# Reading a minibinder interface on a thymidylate kinase-like protein

The surface this binder covers is a set of largely hydrophobic β-strands and the helices flanking them, on a thymidylate kinase-like domain-containing protein from Candidatus Roizmanbacteria. The 94-residue minibinder pairs its first and third strands with target strands, while its helix, second strand and loops meet the surrounding surface.

Target sequence: MTAQQQFLLYTMQFVMDKKMIADRRENGILIADRYFSTTLCYQTLEGIDIKMAVDFAKNFQIEVPDAIFYLNVDPDIAIKRKHGEDKEKNFREKDFDFIRKTHKQYQELVDEQAWCKWVNIDGNKSVDEVTKNIYNKILNLKD

Starting binder: SSDLRYLLVLENPFRPKPKFSFSSSQSRYVDDDEDEDEDDDDDDDDSYRFYLIKPAKNPEDMEPALTARLRRILSKLDDGAEVYFMDRGFMNAA

Backbone model:
Amino acid sequence: MTAQQQFLLYTMQFVMDKKMIADRRENGILIADRYFSTTLCYQTLEGIDIKMAVDFAKNFQIEVPDAIFYLNVDPDIAIKRKHGEDKEKNFREKDFDFIRKTHKQYQELVDEQAWCKWVNIDGNKSVDEVTKNIYNKILNLKD
Amino acid sequence: SSDLRYLLVLENPFRPKPKFSFSSSQSRYVDDDEDEDEDDDDDDDDSYRFYLIKPAKNPEDMEPALTARLRRILSKLDDGAEVYFMDRGFMNAA
């Protein structure tokens, strides 16, 4: 499938789910483990224009999140922690390039505040520390 | 305060790219007390998932449910990728 075909197919899922999402978010805190924000990253990395993708989502009334918590980990730091310096030699250069491009694309979406509010979360901390950070951010969303 | 209503997204770049599915969208929506551990290990790990944390009359009841769900989502790993971003849960478990 082309980037355009994938964008339409993934986006159609969220258009079709509009009522279900809207109804559930009125009954508490609805947490999405990935959403249209994921489509924004991967499809714009493959050539879809960010502004057009955002305008498409708005025109088709995809439910807009109150916040996107982006788990930010520096790819170079994560690689060193997992494998040390000696194992870095086994990576193919294009695999490393894709990882860095994806991270850069997410950072661009955060920096532009594309579509809605993005909150940068330091993902280099423990699961418990990241959980507490996100919980505290949720408590402060009313501002 | 205790009766919060939001749509929030956790964007974890260390999960594989979500796959498209024509299957029922109902299965992607989970209430806060359902057991999802068995589902986390198969093809549904590549799917979008939505978790509802229902409002509670006691604020302490909402905080434990919310933080428990966040912790479980954050502990999920990309088991199909040899991508070296994936270590937040594992590094702390060692």
């Amino acid at each position: 499938m082309t980037a355009q075909q994938q964008f339409l197919l993934y986006t159609m899922q969220f258009v079709m789910d509009k009522k279900m999402i809207a109804d559930r978010r009125e009954n508490g805190i609805l947490i999405a483990d990935r959403y249209f924000s994921t489509t924004l990253c991967y499809q714009t990395l493959e050539g879809i224009d960010i502004k057009m993708a955002v305008d498409f989502a708005k025109n088709f009334q995809i439910e807009v999140p109150d916040a996107i918590f982006y788990l930010n980990v520096d790819p170079d730091i994560a690689i060193k922690r997992k494998h040390g310096e000696d194992k870095e030699k086994n990576f193919r250069e294009k695999d490393f390039d894709f990882i860095r491009k994806t991270h850069k694309q997410y950072q661009e979406l955060v920096d532009e505040q594309a579509w809605c509010k993005w909150v940068n979360i330091d993902g280099n901390k423990s699961v418990d520390e990241v959980t507490k950070n996100i919980y505290n951010k949720i408590l402060n969303l009313k501002d | 305060s205790s009766d919060l209503r939001y749509l929030l997204v956790l964007e974890n770049p260390f999960r594989p790219k979500p796959k498209f599915s024509f299957s029922s969208s109902q299965s992607r929506y989970v209430d806060d007390d359902e057991d999802e551990d068995e589902d986390d290990d198969d093809d549904d790990d590549d799917s979008y998932r939505f978790y509802l944390i229902k409002p509670a009359k006691n604020p302490e009841d909402m905080e434990p449910a919310l933080t428990a769900r966040l912790r479980r989502i954050l502990s999920k790993l990309d088991d199909g990728a040899e991508v070296y971003f994936m270590d937040r849960g594992f590094m702390n478990a060692a």

Every structure and outcome here is a computed prediction, not a laboratory measurement. Each mutant is compared with the parent, the best design so far, and changes are always in the binder.

## The strands and their flanking helices

The first mutant combines Arg28Asn, Tyr29Phe and Ile53Leu. In the second strand, Arg28 forms a salt bridge with target Asp17, while Tyr29 hydrogen-bonds to that aspartate and lies against target Met20, Ile21 and Arg24. Third-strand Ile53 pairs with target Ile29.

The combination is predicted to be neutral, so the parent stays. Both polar links to Asp17 disappear, but Phe29 keeps the ring contacts and Leu53 the backbone pairing, which may be enough.

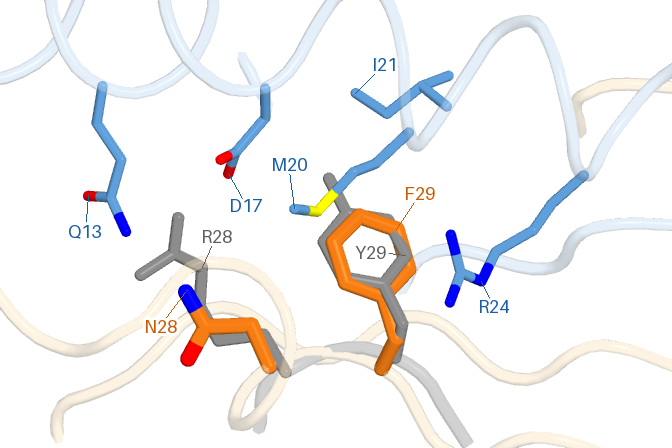
Tyr29Phe and Arg28Asn near target Gln13, Asp17 and Met20, with old side chains in gray, new ones in orange and target residues in blue. Only one of the repeated predictions is pictured each time, with dashes for its possible hydrogen bonds; the text follows the consensus of the predictions, so the two can differ.

Next come Glu11Ala, Lys54Arg and Met91Leu. First-strand Glu11 hydrogen-bonds to target Ser37, Thr38 and Tyr106, Lys54 grazes target Asn27, and Met91 has no consistent partner.

Predicted binding is about the same. Ala11 gives up the side-chain hydrogen bonds but still pairs with the backbone of target Phe69 and Leu71. Perhaps those hydrogen bonds only just repay the cost of taking a carboxylate out of water.

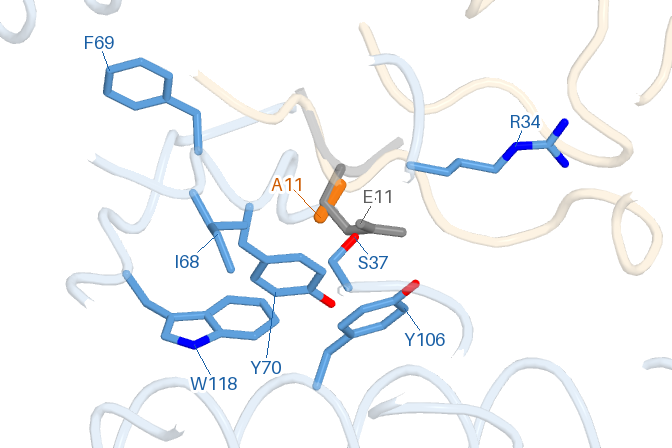
Glu11Ala beside target Ser37, Phe69 and Tyr106.

Arg5Lys, Arg71Lys and Phe85Thr alter an early loop and the helix. Arg5 hydrogen-bonds to the backbone of target Glu26, Arg71 forms a salt bridge with target Asp128, and Phe85 rests on target Ala78 and Ile99.

This set is predicted to be neutral. Lys71 preserves the salt bridge, Lys5 loses the hydrogen bond and Thr85 has no lasting contact, suggesting that the lost interactions are dispensable here.

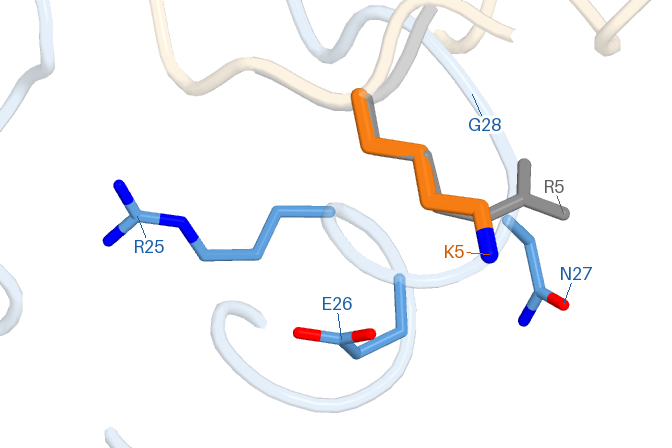
Arg5Lys near target Arg25, Glu26 and Asn27.

Arg15Leu is paired with Leu70Ile. Loop residue Arg15 bridges to target Asp33 but also sits near the like charge of target Arg34. From the helix, Leu70 touches target Ile31, Thr131 and Ile134.

Predicted binding is essentially unchanged. Leu15 still touches Arg34, and losing an attraction together with a repulsion may roughly balance. Ile70 keeps its hydrophobic role, though it no longer reaches Ile31.

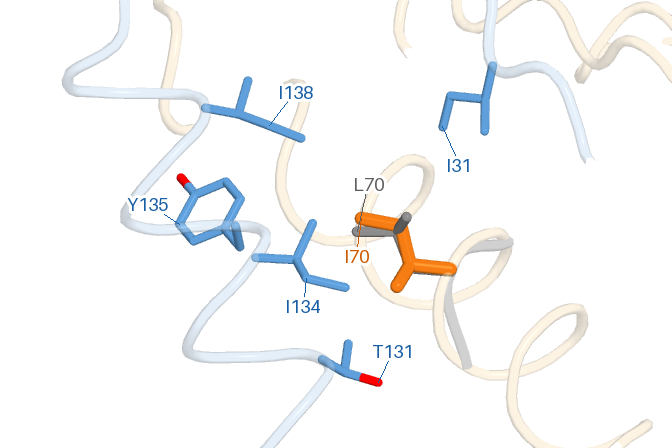
Leu70Ile among target Ile31, Thr131 and Ile134.

Glu11Phe and Phe20Trp enlarge two side chains. Glu11 has its polar network around target Ser37, Thr38 and Tyr106, and loop residue Phe20 lies on target Leu9 and Tyr10.

The pair is predicted to be neutral. Phe11 fits against the glutamate's former neighbours, and Trp20 extends to target Met1 and Gln13. With both alanine and phenylalanine appearing in neutral mutants, position 11 looks permissive.

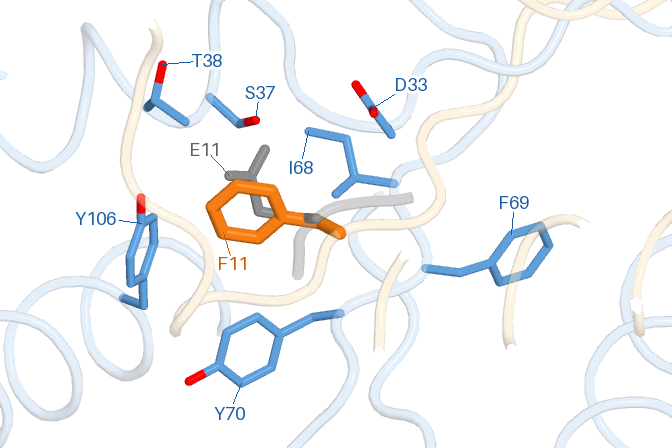
Glu11Phe beside target Ser37, Thr38, Tyr70 and Tyr106.

Thr67Gln and Leu74Arg both lie in the helix. Thr67 touches target Thr131 and Tyr135, while Leu74 sits among target Leu71, Val130, Thr131 and Ile134.

Again predicted binding holds level. Gln67 keeps Tyr135, and Arg74 lies along target Val127 and Val130 while hydrogen-bonding to the backbone of target Gly123 and Lys125. Arginine's long stem probably stands in for leucine while its tip finds polar partners.

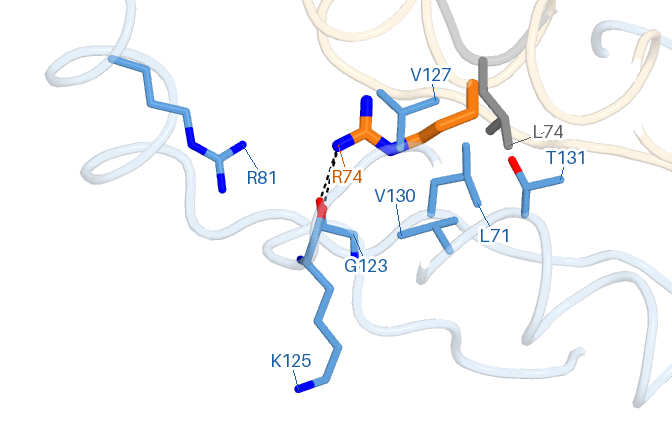
Leu74Arg near target Gly123, Lys125, Val127 and Val130.

## The shared sheet and its edges

Val9Tyr, Glu11Ala and Leu52Arg all fall in paired strands. Val9 is surrounded by target Arg34, Tyr35, Pro65 and Ile68, Glu11 makes the hydrogen bonds described above, and Leu52 touches target Arg24, Asn27, Gly28 and Leu30.

Predicted binding is much weaker. Tyr9 additionally reaches target Ala32 and Arg52 bonds to the Asn27 backbone, but the binder shifts and its Arg49 stops pairing with target Asp33. Since Glu11Ala is tolerated in an earlier mutant, crowding by Tyr9 or the new charge beside target Arg24 is the likelier cause.

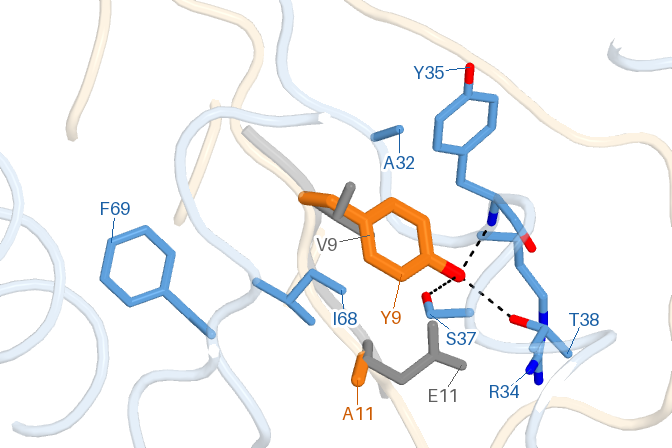
Val9Tyr and Glu11Ala near target Arg34, Tyr35, Ser37 and Ile68.

Leu4Gly and Arg49Ala trim two side chains. Loop residue Leu4 leans on target Ile29, and third-strand Arg49 pairs through its backbone with target Asp33.

The result is predicted to be neutral. Gly4 only brushes the target, while Ala49 keeps the backbone pairing, so neither original side chain appears essential.

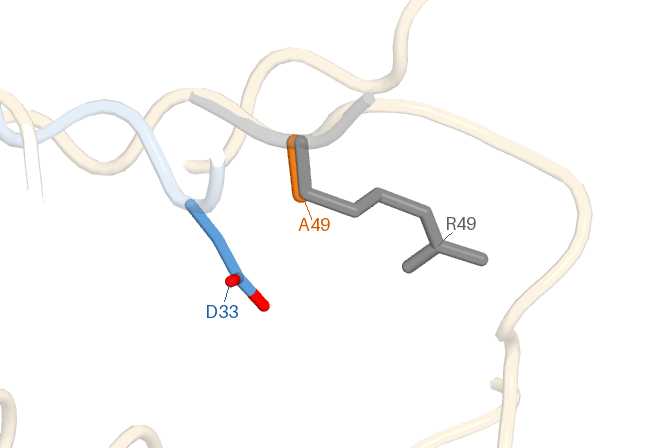
Arg49Ala opposite target Asp33.

Leu10Lys comes with Arg88Gln. First-strand Leu10 contacts target Ile31, Phe69 and Ile134 and pairs with target Ala32 and Arg34. Arg88, in a loop, has no regular target partner.

This mutant is predicted to be strongly deleterious. Lys10 keeps the pairing and even gains a salt bridge with target Asp33, but leaves leucine's hydrophobic partners. As Gln88 remains off the interface, the likely problem is a charge placed where the target offers a nonpolar cluster.

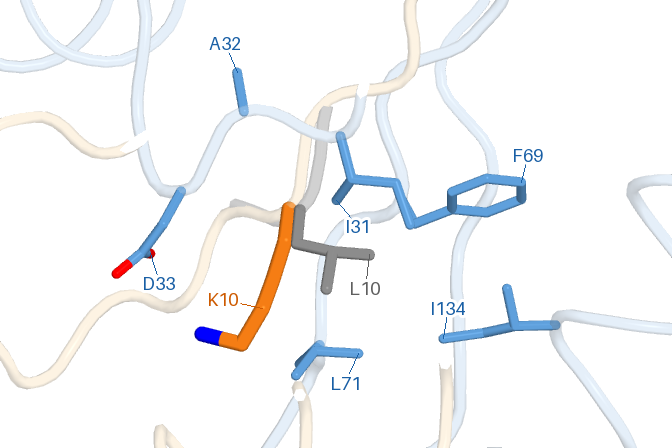
Leu10Lys among target Ile31, Asp33, Phe69 and Ile134.

The next pair is Pro55Ser and Tyr84Phe. Pro55, just beyond the third strand, touches target Asn27, while Tyr84 in the helix makes no persistent contact.

The pair is predicted to be beneficial and becomes the parent. Ser55 forms a backbone hydrogen bond with Asn27, plausibly because serine has the amide hydrogen that proline lacks. Phe84 settles against target Ala78, Ile79, Lys82 and Phe96. Either extended pairing or added hydrophobic contact could explain the gain.

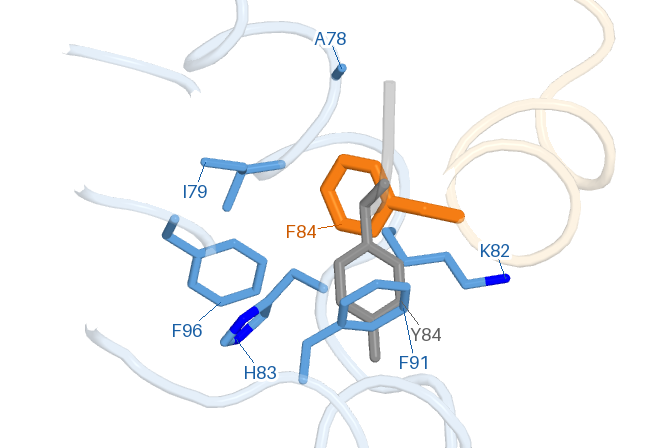
Tyr84Phe beside target Ala78, Ile79, Lys82 and Phe96.

On that parent come Leu4Glu, Leu10Pro and Val83Ile. Leu4 touches target Ile29, Leu10 pairs with target Ala32 and Arg34 and contacts target Phe69, and helix residue Val83 skims target Lys82.

Predicted binding is far weaker. The binder adopts a different placement, with Glu4 and Pro10 out of regular contact and Ile83 against target Ser37, Ile68, Tyr70, Tyr106 and Trp118. Proline is the main suspect, since it cannot donate the backbone hydrogen bond that strand pairing needs.

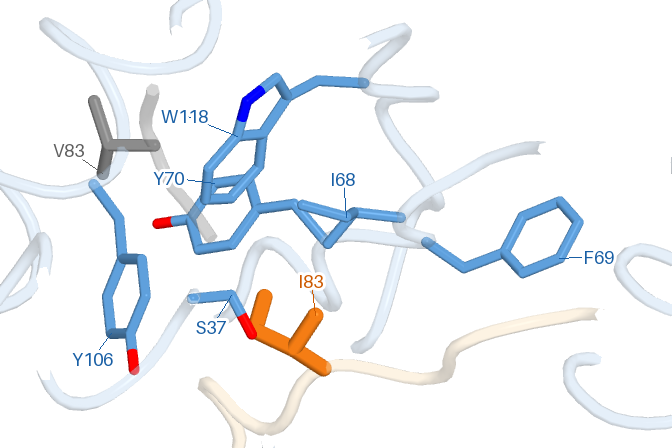
Val83Ile near target Ile68, Tyr70, Tyr106 and Trp118, with the old binder overlaid on the new pose.

Val9Ala, Lys17Gln and Ser27Arg follow. Val9 contacts target Arg34, Tyr35, Pro65 and Ile68. Loop residue Lys17 touches target Tyr42 and forms a salt bridge with target Glu46, while second-strand Ser27 has no stable partner.

Predicted binding is stronger, and all three changes pass into the parent. Ala9 retains Tyr35, Ile68 and its backbone pairing. Gln17 hydrogen-bonds to target Gln43, and Arg27 adds a hydrogen bond to target Gln13 and a salt bridge with target Asp17. An easier strand fit and the new polar contacts may both contribute, but their shares cannot be separated.

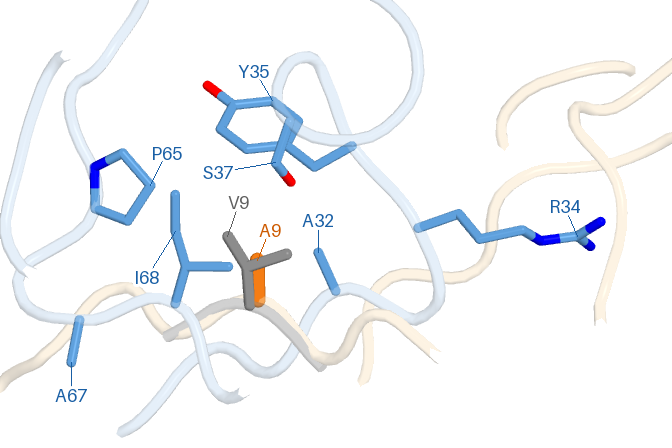
Val9Ala among target Tyr35, Pro65, Ala67 and Ile68.

Leu7Tyr and Tyr48Asn affect the first and third strands. Leu7 nestles among target Ile21, Arg25, Leu30, Tyr35, Glu63 and Pro65, and Tyr48 lies against target Phe14, Arg34 and Tyr35.

Together they are predicted to be deleterious. Tyr7 keeps most of leucine's neighbours, while Asn48 gains hydrogen bonds to target Gln13 and Arg34 but loses Tyr35. The cost may come from a bulkier, more polar group at position 7 or the missing ring at 48.

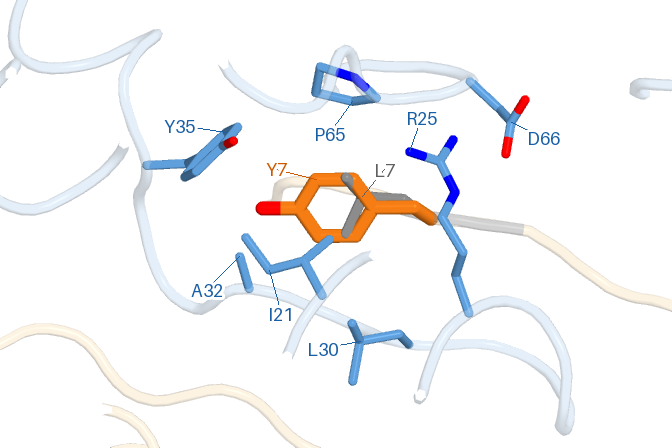
Leu7Tyr among target Ile21, Arg25, Leu30 and Tyr35.

Another mutant joins Ala9Leu with Phe90Asp. Ala9 touches target Tyr35 and Ile68 and pairs with target Ala67 and Phe69. Loop residue Phe90 rests against target Asp95.

The effect is predicted to be strongly deleterious. The binder can no longer be placed reliably, so no new contacts can be read. Crowding at position 9 would fit the tyrosine and alanine mutants, but Asp90 could also be repelled by target Asp95.

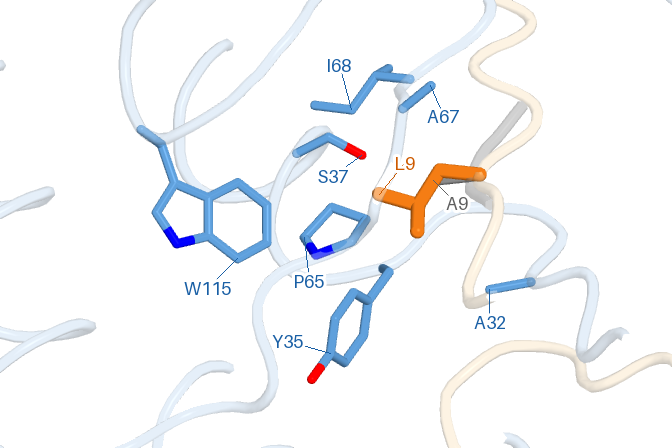
Ala9Leu near target Tyr35, Ala67 and Ile68.

Tyr6Lys and Leu7His are first-strand neighbours. Tyr6 covers target Ile29, Asp66, Ile138 and Leu141, and Leu7 fills the site around target Ile21, Leu30 and Tyr35.

Predicted binding is weaker. Backbone pairing survives, Lys6 gains a salt bridge with target Asp143, and His7 hydrogen-bonds to target Arg25. These additions apparently fail to offset losing the Ile138 contact, putting a polar ring in leucine's place, or both.

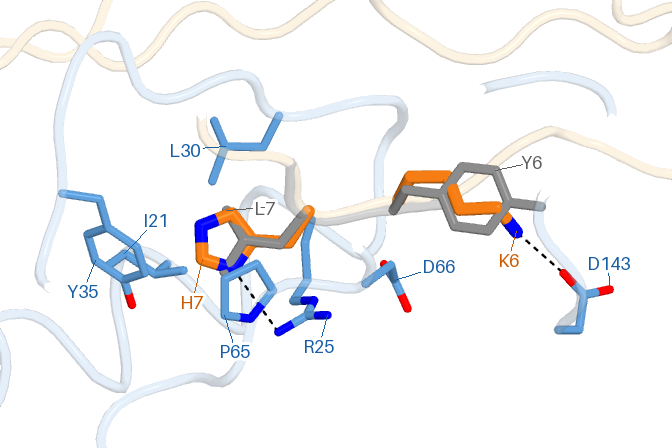
Leu7His and Tyr6Lys near target Arg25, Leu30, Asp66 and Asp143.

## The third strand and the binder helix

Asp46Ile is combined with Leu66Val. Asp46, in the loop before the third strand, has no sustained target contact, while helix residue Leu66 touches target Tyr135 and Ile138.

This mutant is predicted to be strongly deleterious. Val66 loses Ile138, Ile46 merely grazes target Arg34, and the second strand loses hydrogen bonds to target Gln13 and Asp17. The contacts do not fully explain so large a drop, and valine's poor helix propensity or an altered loop may contribute.

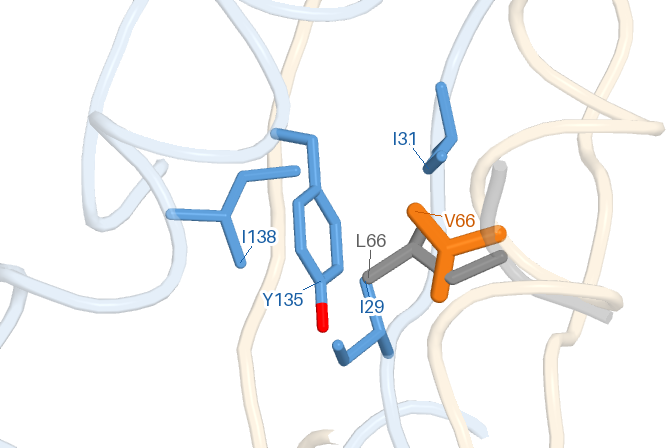
Leu66Val near target Ile29, Ile31, Tyr135 and Ile138.

Asp46Ile appears again, with Tyr51Val and Ile73Val. In the parent, Asp46 lacks a regular partner, third-strand Tyr51 pairs with target Ile31, and helix residue Ile73 lightly touches target Ile31 and Asp33.

Predicted binding is much weaker. The binder shifts, Val51 loses the pairing, Val73 meets target Thr131 and Tyr135, and Ile46 remains unengaged. Smaller side chains might disturb the binder's own packing, although Asp46Ile is also a suspect.

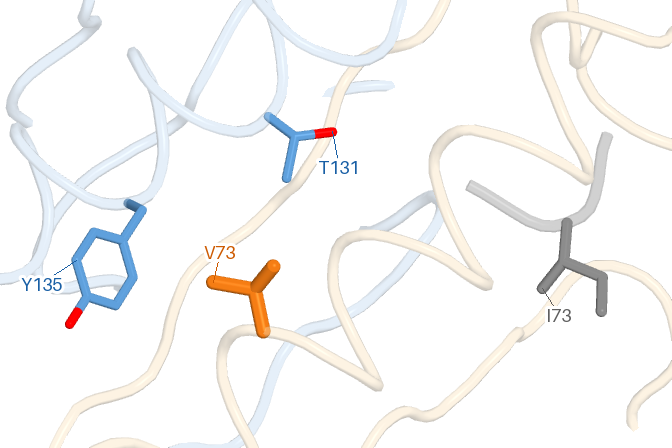
Ile73Val beside target Thr131 and Tyr135, with the old binder overlaid on the new pose.

Arg49Tyr and Ile53Ser accompany Leu66Val. Arg49 pairs with target Asp33, Ile53 pairs with target Ile29 and touches target Ile31, and Leu66 contacts target Tyr135 and Ile138.

The trio is predicted to be strongly deleterious. Both strand positions lose their pairing, Val66 again loses Ile138, and Tyr49 now meets target Asp17, Met20, Ile21, Leu30 and Ala32. This suggests a rearranged third strand, though no single change can be blamed.

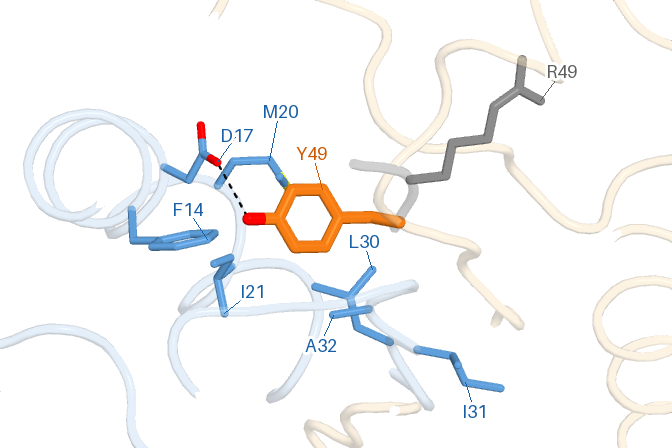
Arg49Tyr near target Asp17, Met20, Ile21 and Leu30.

## What this surface wants from a binder

The best design carries Val9Ala, Lys17Gln, Ser27Arg, Pro55Ser and Tyr84Phe. Its interface is modelled with confidence, and its predicted binding is stronger than that of the starting design.

Final binder: SSDLRYLLALENPFRPQPKFSFSSSQRRYVDDDEDEDEDDDDDDDDSYRFYLIKSAKNPEDMEPALTARLRRILSKLDDGAEVFFMDRGFMNAA

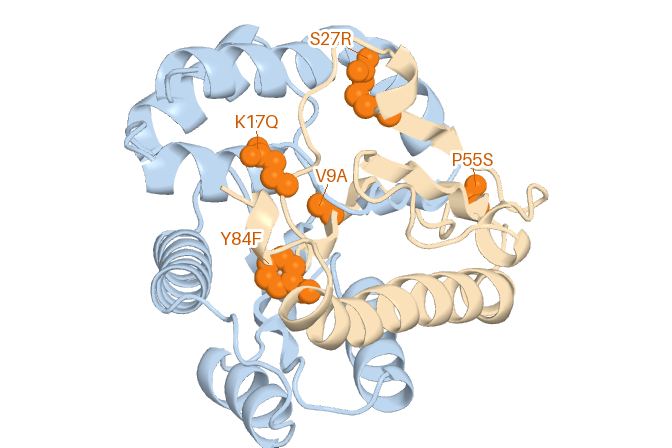
The final complex, with the target in pale blue, the binder in pale orange and side chains that differ from the start as orange spheres.

The predictions favor unbroken backbone pairing along binder positions 6 to 11 and 49 to 53, possibly extended by a non-proline residue at 55. On the first strand, they favor an aromatic residue at 6, leucines at 7 and 10, and a small side chain at 9. Position 11 accepts quite different side chains.

Around the sheet, they favor keeping the binder's Asp46, its rings at 48 and 51, and its aliphatic residues at 52, 53, 66 and 73. Glutamine at 17 and arginine at 27 suit the polar patches at target Gln43, Gln13 and Asp17, and phenylalanine at 84 supplies hydrophobic contact, with target Ile99 in the final model. All these preferences are inferred from grouped changes.

The predictions argue against bulk at 9, charge or proline at 10, polar replacements at 7, and changes that pull the third strand from its partner. Several mutants gain a salt bridge or hydrogen bond yet have weaker predicted binding, so strand pairing and hydrophobic fit appear to come first.